# Nanobody substitutions against YtxJ

The target is the bacterial bacillithiol system redox-active protein YtxJ.

Target sequence: MNKLQSVEDLAEALHESIERPILLFKHSLTCPISTRALNELQSYLEHADSRISYKLITVQTARGVSDEAASKLRLTHQSPQAILVRNGREVWSASHFDITASALAEAIRRAVG

Starting nanobody, numbered sequentially along the chain: QVQLQESGGGLVQAGGSLRLSCAASGSPGVLDSVGWYRQAPGKQREFVAISVNTIIIYAGSVKGRFTISRDNAKNTVYLQMNSLEPEDTAVYYCNVYKGRVKYWGQGTQVTVSA

Backbone model:
């Protein structure tokens, strides 16, 4: 899972979303709900669909990236937040306790299938 | 196969302007996305600007000075570069997506003299 550490990294990911869907995951280092959601993502990643690219935005170390993603995708910021992007557009998102391994699997299957 | 032809590069004095063009040929239809990148001697290629759907993002170093645009009727992408500085000296590359396939141009040299 690639970390997005700059607005340039985000721009590259959005450009890549033309070729294949991108999952952006916003993580907060200090939030237990975000840690739980990250564990759900990691459980999903044990059998991850290879037709998707997986990107991490750590809010505390990449606040500019988190803000830019919210602005450009026109989504209210949440942390944790999972965002599935295709063709530069959000096609699915979930936040907080809605981020589960099964919800991720379902959303990703729909985006590639 | 899409082929890209970049043009508009050259030598310009600091403070000057250039407009780069990236013309796509070989397949009818509009481009899905556009990117501009540059590579200075001895440096890694770096992001300059992208246009994906309605999203436009510029690198911080060029924001406010460079403008990306398209002419879909001509299958051509432009990079208007104003207030050029010597640090903008590089080979500039365009890339595009068509039908989920990425194509790169061969590059055009931009040299900004003090």
């Amino acid at each position: 899972m690639n970390k997005l550490q700059s607005v340039e990294d985000l721009a590259e990911a959005l450009h890549e979303s033309i070729e294949r869907p991108i999952l952006l995951f916003k993580h907060s280092l200090t939030c237990p709900i975000s840690t739980r959601a990250l564990n759900e993502l990691q459980s999903y990643l044990e059998h991850a669909d290879s037709r998707i690219s997986y990107k991490l935005i750590t809010v505390q170390t990449a606040r500019g990236v988190s803000d830019e993603a919210a602005s450009k995708l026109r989504l209210t910021h949440q942390s944790p937040q999972a965002i599935l992007v295709r063709n530069g557009r959000e096609v699915w998102s979930a936040s907080h306790f809605d981020i589960t391994a099964s919800a991720l699997a379902e959303a990703i299957r729909r985006a590639v299938g | 196969q899409v082929q890209l032809q970049e043009s508009g590069g050259g030598l310009v004095q600091a403070g000057g302007s250039l407009r780069l063009s990236c013309a796509a040929s070989g397949s009818p239809g509009v481009l899905d996305s556009v990117g501009w990148y540059r590579q200075a001697p001895g440096k890694q290629r770096e992001f300059v600007a992208i246009s994906v759907n309605t999203i436009i993002i510029y690198a911080g170093s060029v924001k406010g000075r460079f403008t990306i645009s398209r002419d879909n009727a001509k299958n051509t992408v432009y990079l208007q570069m104003n207030s050029l500085e010597p640090e903008d000296t590089a080979v500039y590359y365009c890339n595009v997506y068509k039908g989920r396939v990425k194509y790169w141009g061969q590059g055009t040299q931009v040299t900004v003299s003090a």

All structures and binding outcomes here are computed predictions, not measurements.

## Step 1: V34T + I57M

What happens with a polar residue in CDR1 and a longer one in CDR2?

Result: The predicted effect is neutral, so the starting nanobody remains the template, the best design so far, on which each step builds. Binder position 34 only grazes target H15 either way. M57 keeps isoleucine's contacts with target A11 and K72 and adds L10 and E68, without a net benefit.

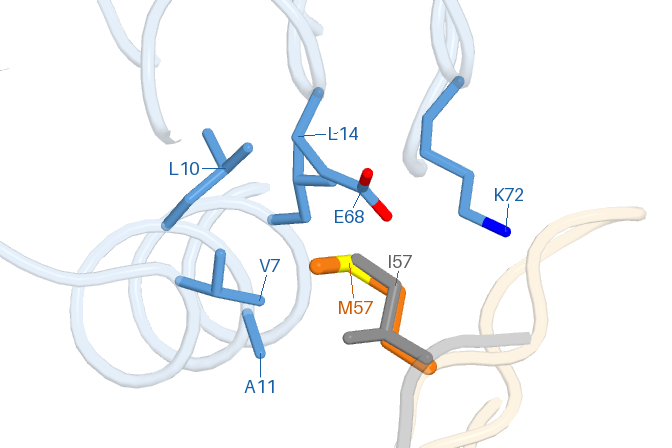
I57M near target L10, A11, E68 and K72, with the old side chain gray, the new one orange and target residues blue. Each close-up shows one of several predicted models, with close polar atoms joined by dashes; the discussion ignores those that don't recur across predictions.

## Step 2: I57Y + Y97V

How does the binder fare with a ring added in CDR2 and one removed from CDR3?

Result: It underperforms badly in silico and cannot be placed reliably on the target. I57 lay against target A11 and K72, while Y97 covered target H15, I18 and E19. Tyrosine may crowd the first site, or valine may leave the second underfilled.

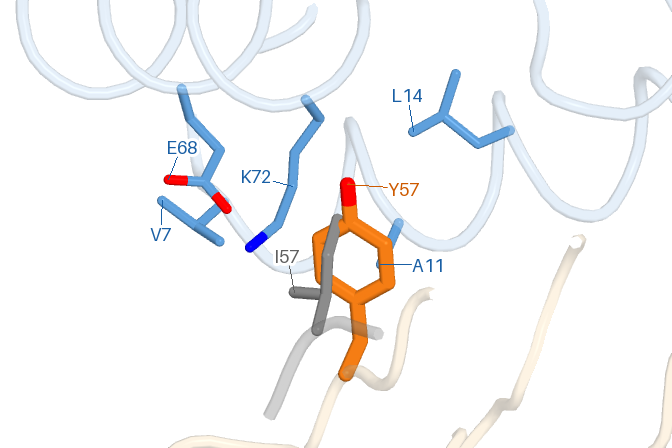
I57Y near target A11, E68 and K72.

## Step 3: Y97W + R100L

What follows when CDR3 takes a larger ring and gives up a positive charge?

Result: The pair is predicted to improve binding and enters the template. Y97 touched target H15, I18 and E19, whereas W97 concentrates on H15. R100 sat near the like-charged target R86, whereas L100 rests against target E19. Elsewhere, binder V52 and I55 gain target L14 and G88 respectively, S33 shifts its packing from target I18 to H15, and N53 loses target R89. Relieved repulsion and better ring packing are both plausible causes.

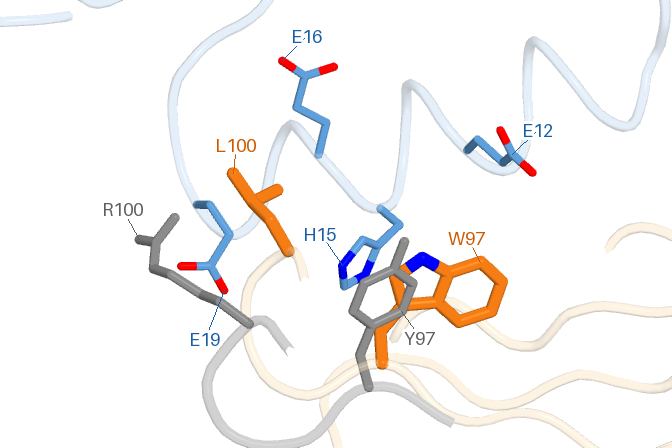
Y97W + R100L near target H15 and E19, with the old binder laid onto the new pose.

## Step 4: I50E + K102L

What is the effect of adding an acid to CDR2 and removing a base from CDR3?

Result: The effect is predicted to be strongly negative, with no dependable pose. I50 covered target A11, and K102 formed a salt bridge with target E12. Glutamate brings charge to a nonpolar contact and leucine cannot form the bridge, so either could be costly.

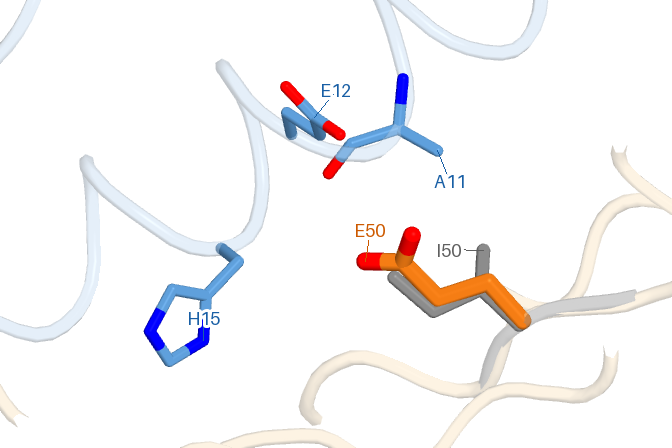
I50E near target A11, E12 and H15, with the variant laid onto the earlier pose.

## Step 5: S33R + I55Y

How do larger side chains in CDR1 and CDR2 compare?

Result: The variant is far inferior by the score, and its placement is uncertain. The small S33 hydrogen-bonded to target H15, while I55 nestled among target L14, K72 and G88. One or both sites may lack room for the replacement.

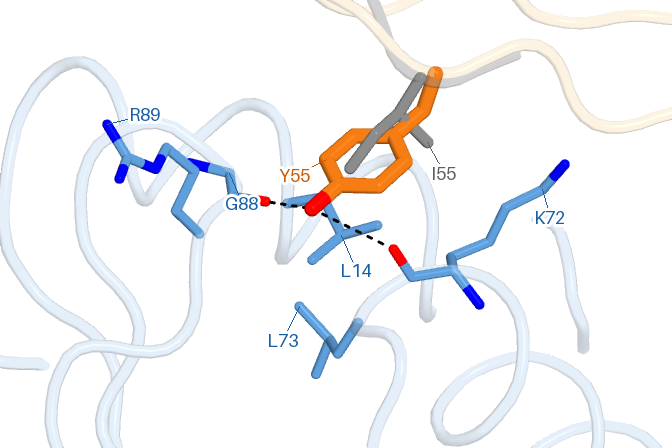
I55Y near target L14, K72 and G88.

## Step 6: V52W + G99R

What do tryptophan in CDR2 and arginine in CDR3 do around target H15?

Result: Together they are predicted to impair binding severely, and no convincing complex emerges. V52 lay on target L14, H15 and I18, and the G99 backbone hydrogen-bonded to H15. Both replacements add considerable bulk beside this helix, which suggests crowding.

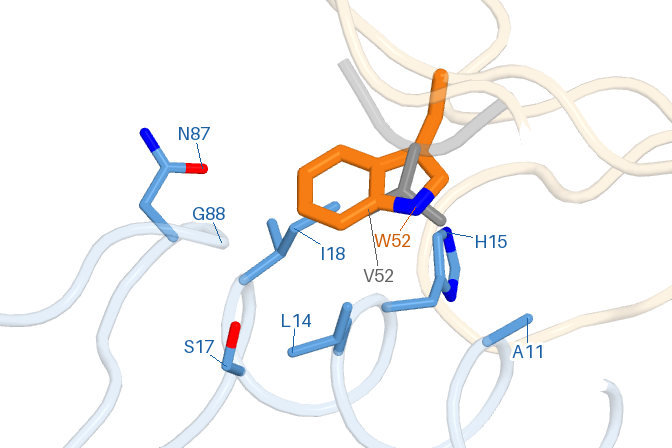
V52W near target L14, H15 and I18.

## Step 7: N53L + V101T

What comes of making CDR2 more hydrophobic and CDR3 more polar?

Result: This variant outperforms the template in silico and replaces it. N53 only brushed target I18 and N87, but L53 packs against both, although binder V52 loses its I18 contact. Position 101 makes no consistent target contact either way. Leucine covering the nonpolar I18 is the likelier explanation, though it is not tested alone.

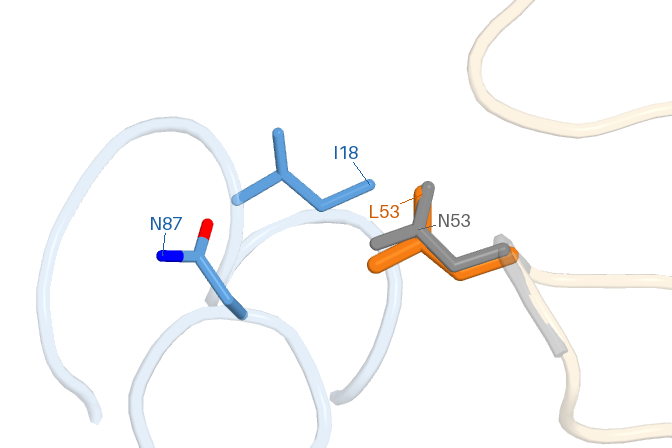
N53L near target I18 and N87.

## Step 8: D32E + Y58F

Does lengthening an acid in CDR1 and removing a hydroxyl from CDR2 matter?

Result: The pair is about level by the score and is not kept. Like aspartate, E32 touches target I18 while holding a negative charge near target E19. Position 58 has only marginal contact with target V7, with or without its hydroxyl.

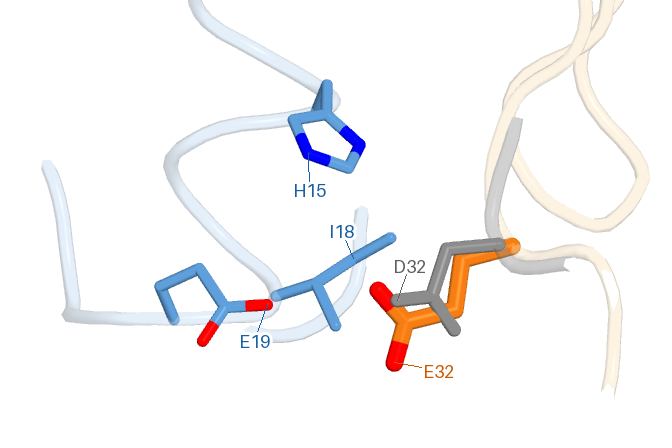
D32E near target H15, I18 and E19.

## Step 9: L53F + I56N

How does CDR2 respond to an aromatic at 53 and an amide at 56?

Result: The predicted effect is negative, so the template stays. F53 meets target I18 and N87 as leucine did, and N56 preserves the backbone hydrogen bond to target K72. These unchanged contacts do not explain the decline.

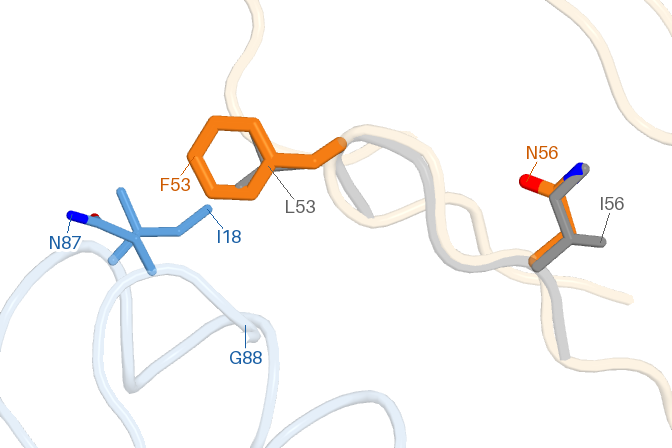
L53F + I56N, shown with target I18, N87 and G88.

## Step 10: W97R + G99R

What happens when two CDR3 arginines face the target's glutamates?

Result: The variant underperforms by a wide margin in silico. Both positions keep their contacts with target H15, and R97 and R99 add salt bridges to target E12 and E19 respectively. However, binder S33 loses its hydrogen bond and packing with H15, and L100 loses E19. Exposed salt bridges compete with water and may repay little of that lost fit.

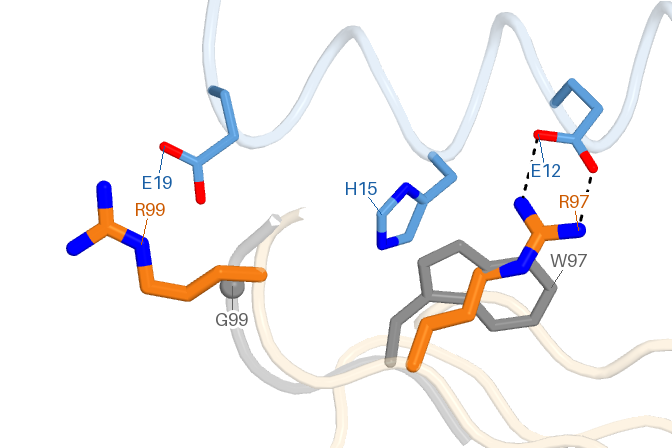
W97R + G99R near target E12, H15 and E19.

## Step 11: I50F + I56Y

What do two aromatic substitutions in CDR2 change?

Result: Predicted binding is essentially unchanged, and neither is adopted. F50 retains target A11 and also reaches H15, while Y56 keeps the backbone bond to target K72. Binder I57 loses target E68 and K72, perhaps cancelling the added contact.

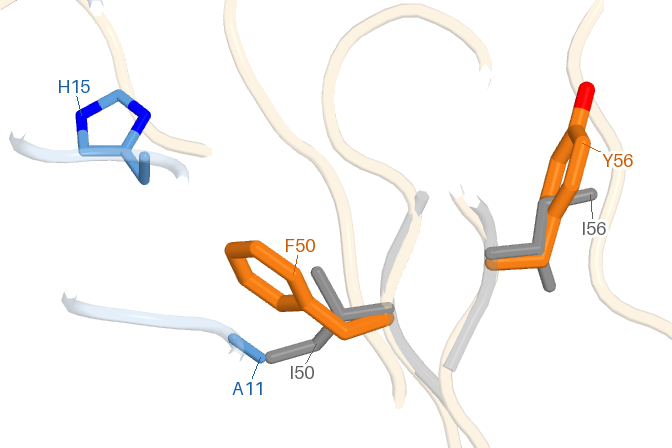
I50F + I56Y, shown with target A11 and H15.

## Step 12: I57N + W97Y

What follows from a polar residue at 57 and a return to tyrosine at 97?

Result: The combination is predicted to impair binding greatly and yields no trustworthy pose. In this template I57 spans target V7, L10, A11, E68 and K72, and W97 covers target H15. Tyrosine was compatible with the starting complex, so suspicion falls on the shorter, polar asparagine facing a largely nonpolar patch.

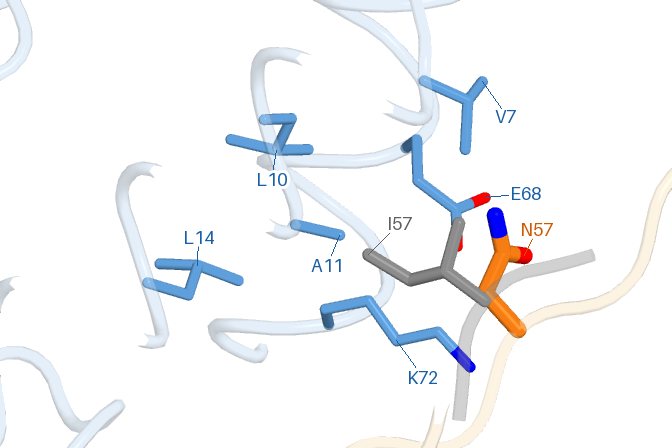
I57N near target V7, L10, A11, E68 and K72.

## Step 13: L53Y + W97N

How does the binder fare with tyrosine in CDR2 and asparagine in CDR3?

Result: By the score it is much inferior, with its position on the target unresolved. L53 covered target I18 and N87, and W97 covered target H15. Phenylalanine at 53 still allowed a pose in step 9, so losing the ring at 97 may matter more, though the added hydroxyl at 53 could contribute.

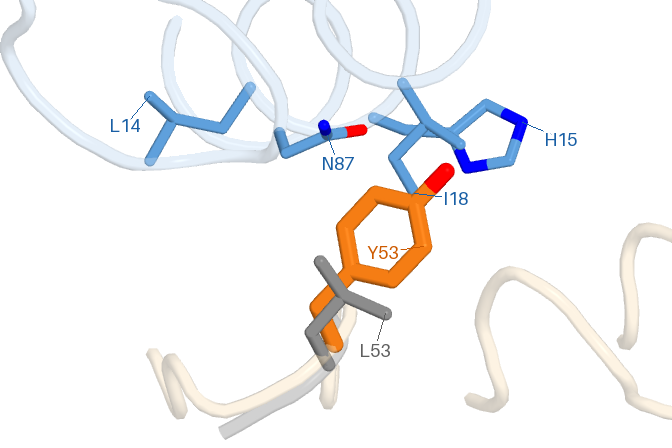
L53Y near target I18 and N87, with the variant laid onto the earlier pose.

## Step 14: V52Y + L100F

What happens when rings replace aliphatic side chains in CDR2 and CDR3?

Result: The predicted effect is sharply negative, and no reliable complex forms. V52 fitted against target L14 and H15, and L100 against target E19. Together with step 6, this suggests limited room at 52, although both steps include a second substitution.

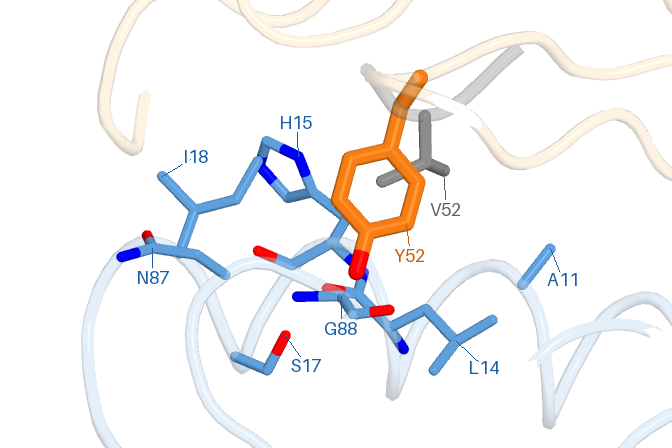
V52Y near target L14, H15 and I18, with the variant laid onto the earlier pose.

## Step 15: D32V + I56A

What is the effect of removing a CDR1 charge and shortening a CDR2 side chain?

Result: The variant is superior by the score and becomes the template. V32 keeps the contact with target I18 without aspartate's repulsion from target E19. A56 retains the bond to target K72, which uses only its backbone. Charge removal is a plausible cause, consistent with the neutral outcome when step 8 kept an acid, but alanine may also help.

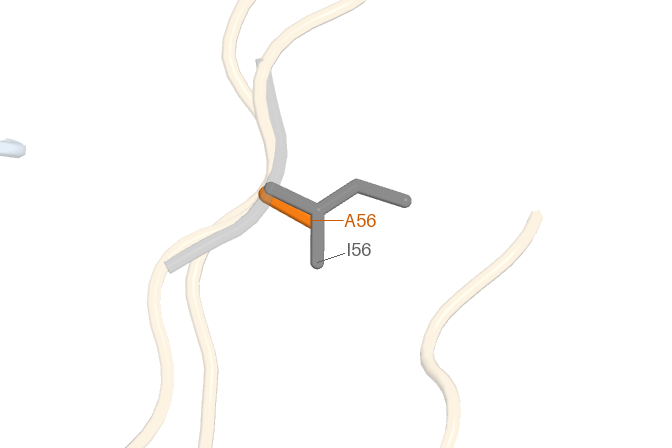
Close-up of I56A, with no target residue near enough to be drawn.

## Step 16: G99E + L100P

How do adjacent glutamate and proline substitutions affect CDR3?

Result: They are predicted to impair binding substantially and are not kept. G99 bonded to target H15 through its backbone; E99 also hydrogen-bonds to H15 and touches target E19. P100 loses leucine's contact with E19, while binder W97 gains target E12. An acid beside E19, the lost packing or proline's backbone constraint could each be responsible.

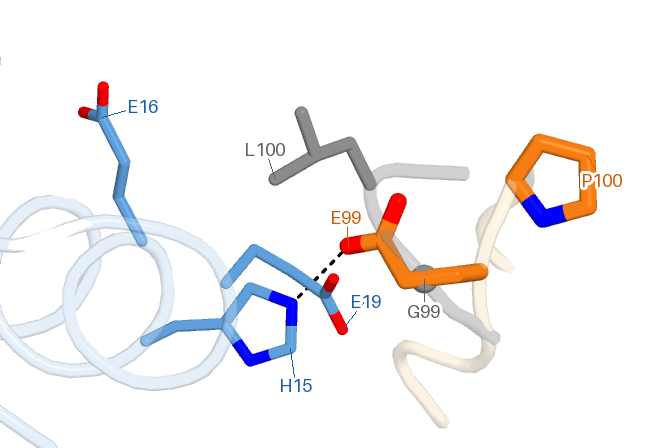
G99E + L100P near target H15, E16 and E19.

## The final design

The best design comes from step 15 and carries D32V + N53L + I56A + Y97W + R100L + V101T. It far outperforms the start in silico, with a confidently modelled interface.

Final sequence: QVQLQESGGGLVQAGGSLRLSCAASGSPGVLVSVGWYRQAPGKQREFVAISVLTIAIYAGSVKGRFTISRDNAKNTVYLQMNSLEPEDTAVYYCNVWKGLTKYWGQGTQVTVSA

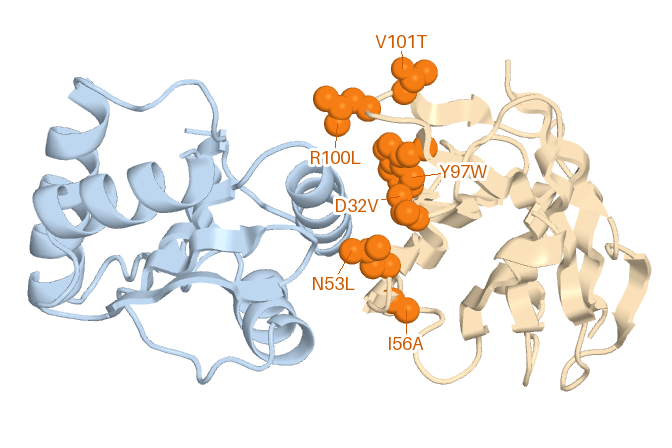
The whole final complex, with the target pale blue, the binder pale orange and side chains that differ from the start as orange spheres.

## What the predictions favor

The interface centres on the target helix running from V7 to E19. Around target H15, the predictions favor an aromatic at binder position 97, a small hydrogen-bonding serine at 33 and glycine at 99. Aliphatic side chains suit the neighbouring surface: binder I50 on target A11, V52 and I55 on target L14, V32 and L53 on target I18, and L100 on target E19. Binder I57 bridges this helix and target E68 and K72, where methionine also appears tolerated. Position 56 contributes through its backbone, so alanine suffices.

The binder's framework adds Y37 and F47 against target E8 and a salt bridge from K63 to target E68, while K102 in CDR3 pairs with target E12.

The predictions argue against acids near target E19, charge at binder position 50, bulky residues at 33, 52, 55 and 99, tyrosine or asparagine at 57, and giving up close packing for extra salt bridges. Because every step pairs two substitutions, these preferences for individual positions remain inferences.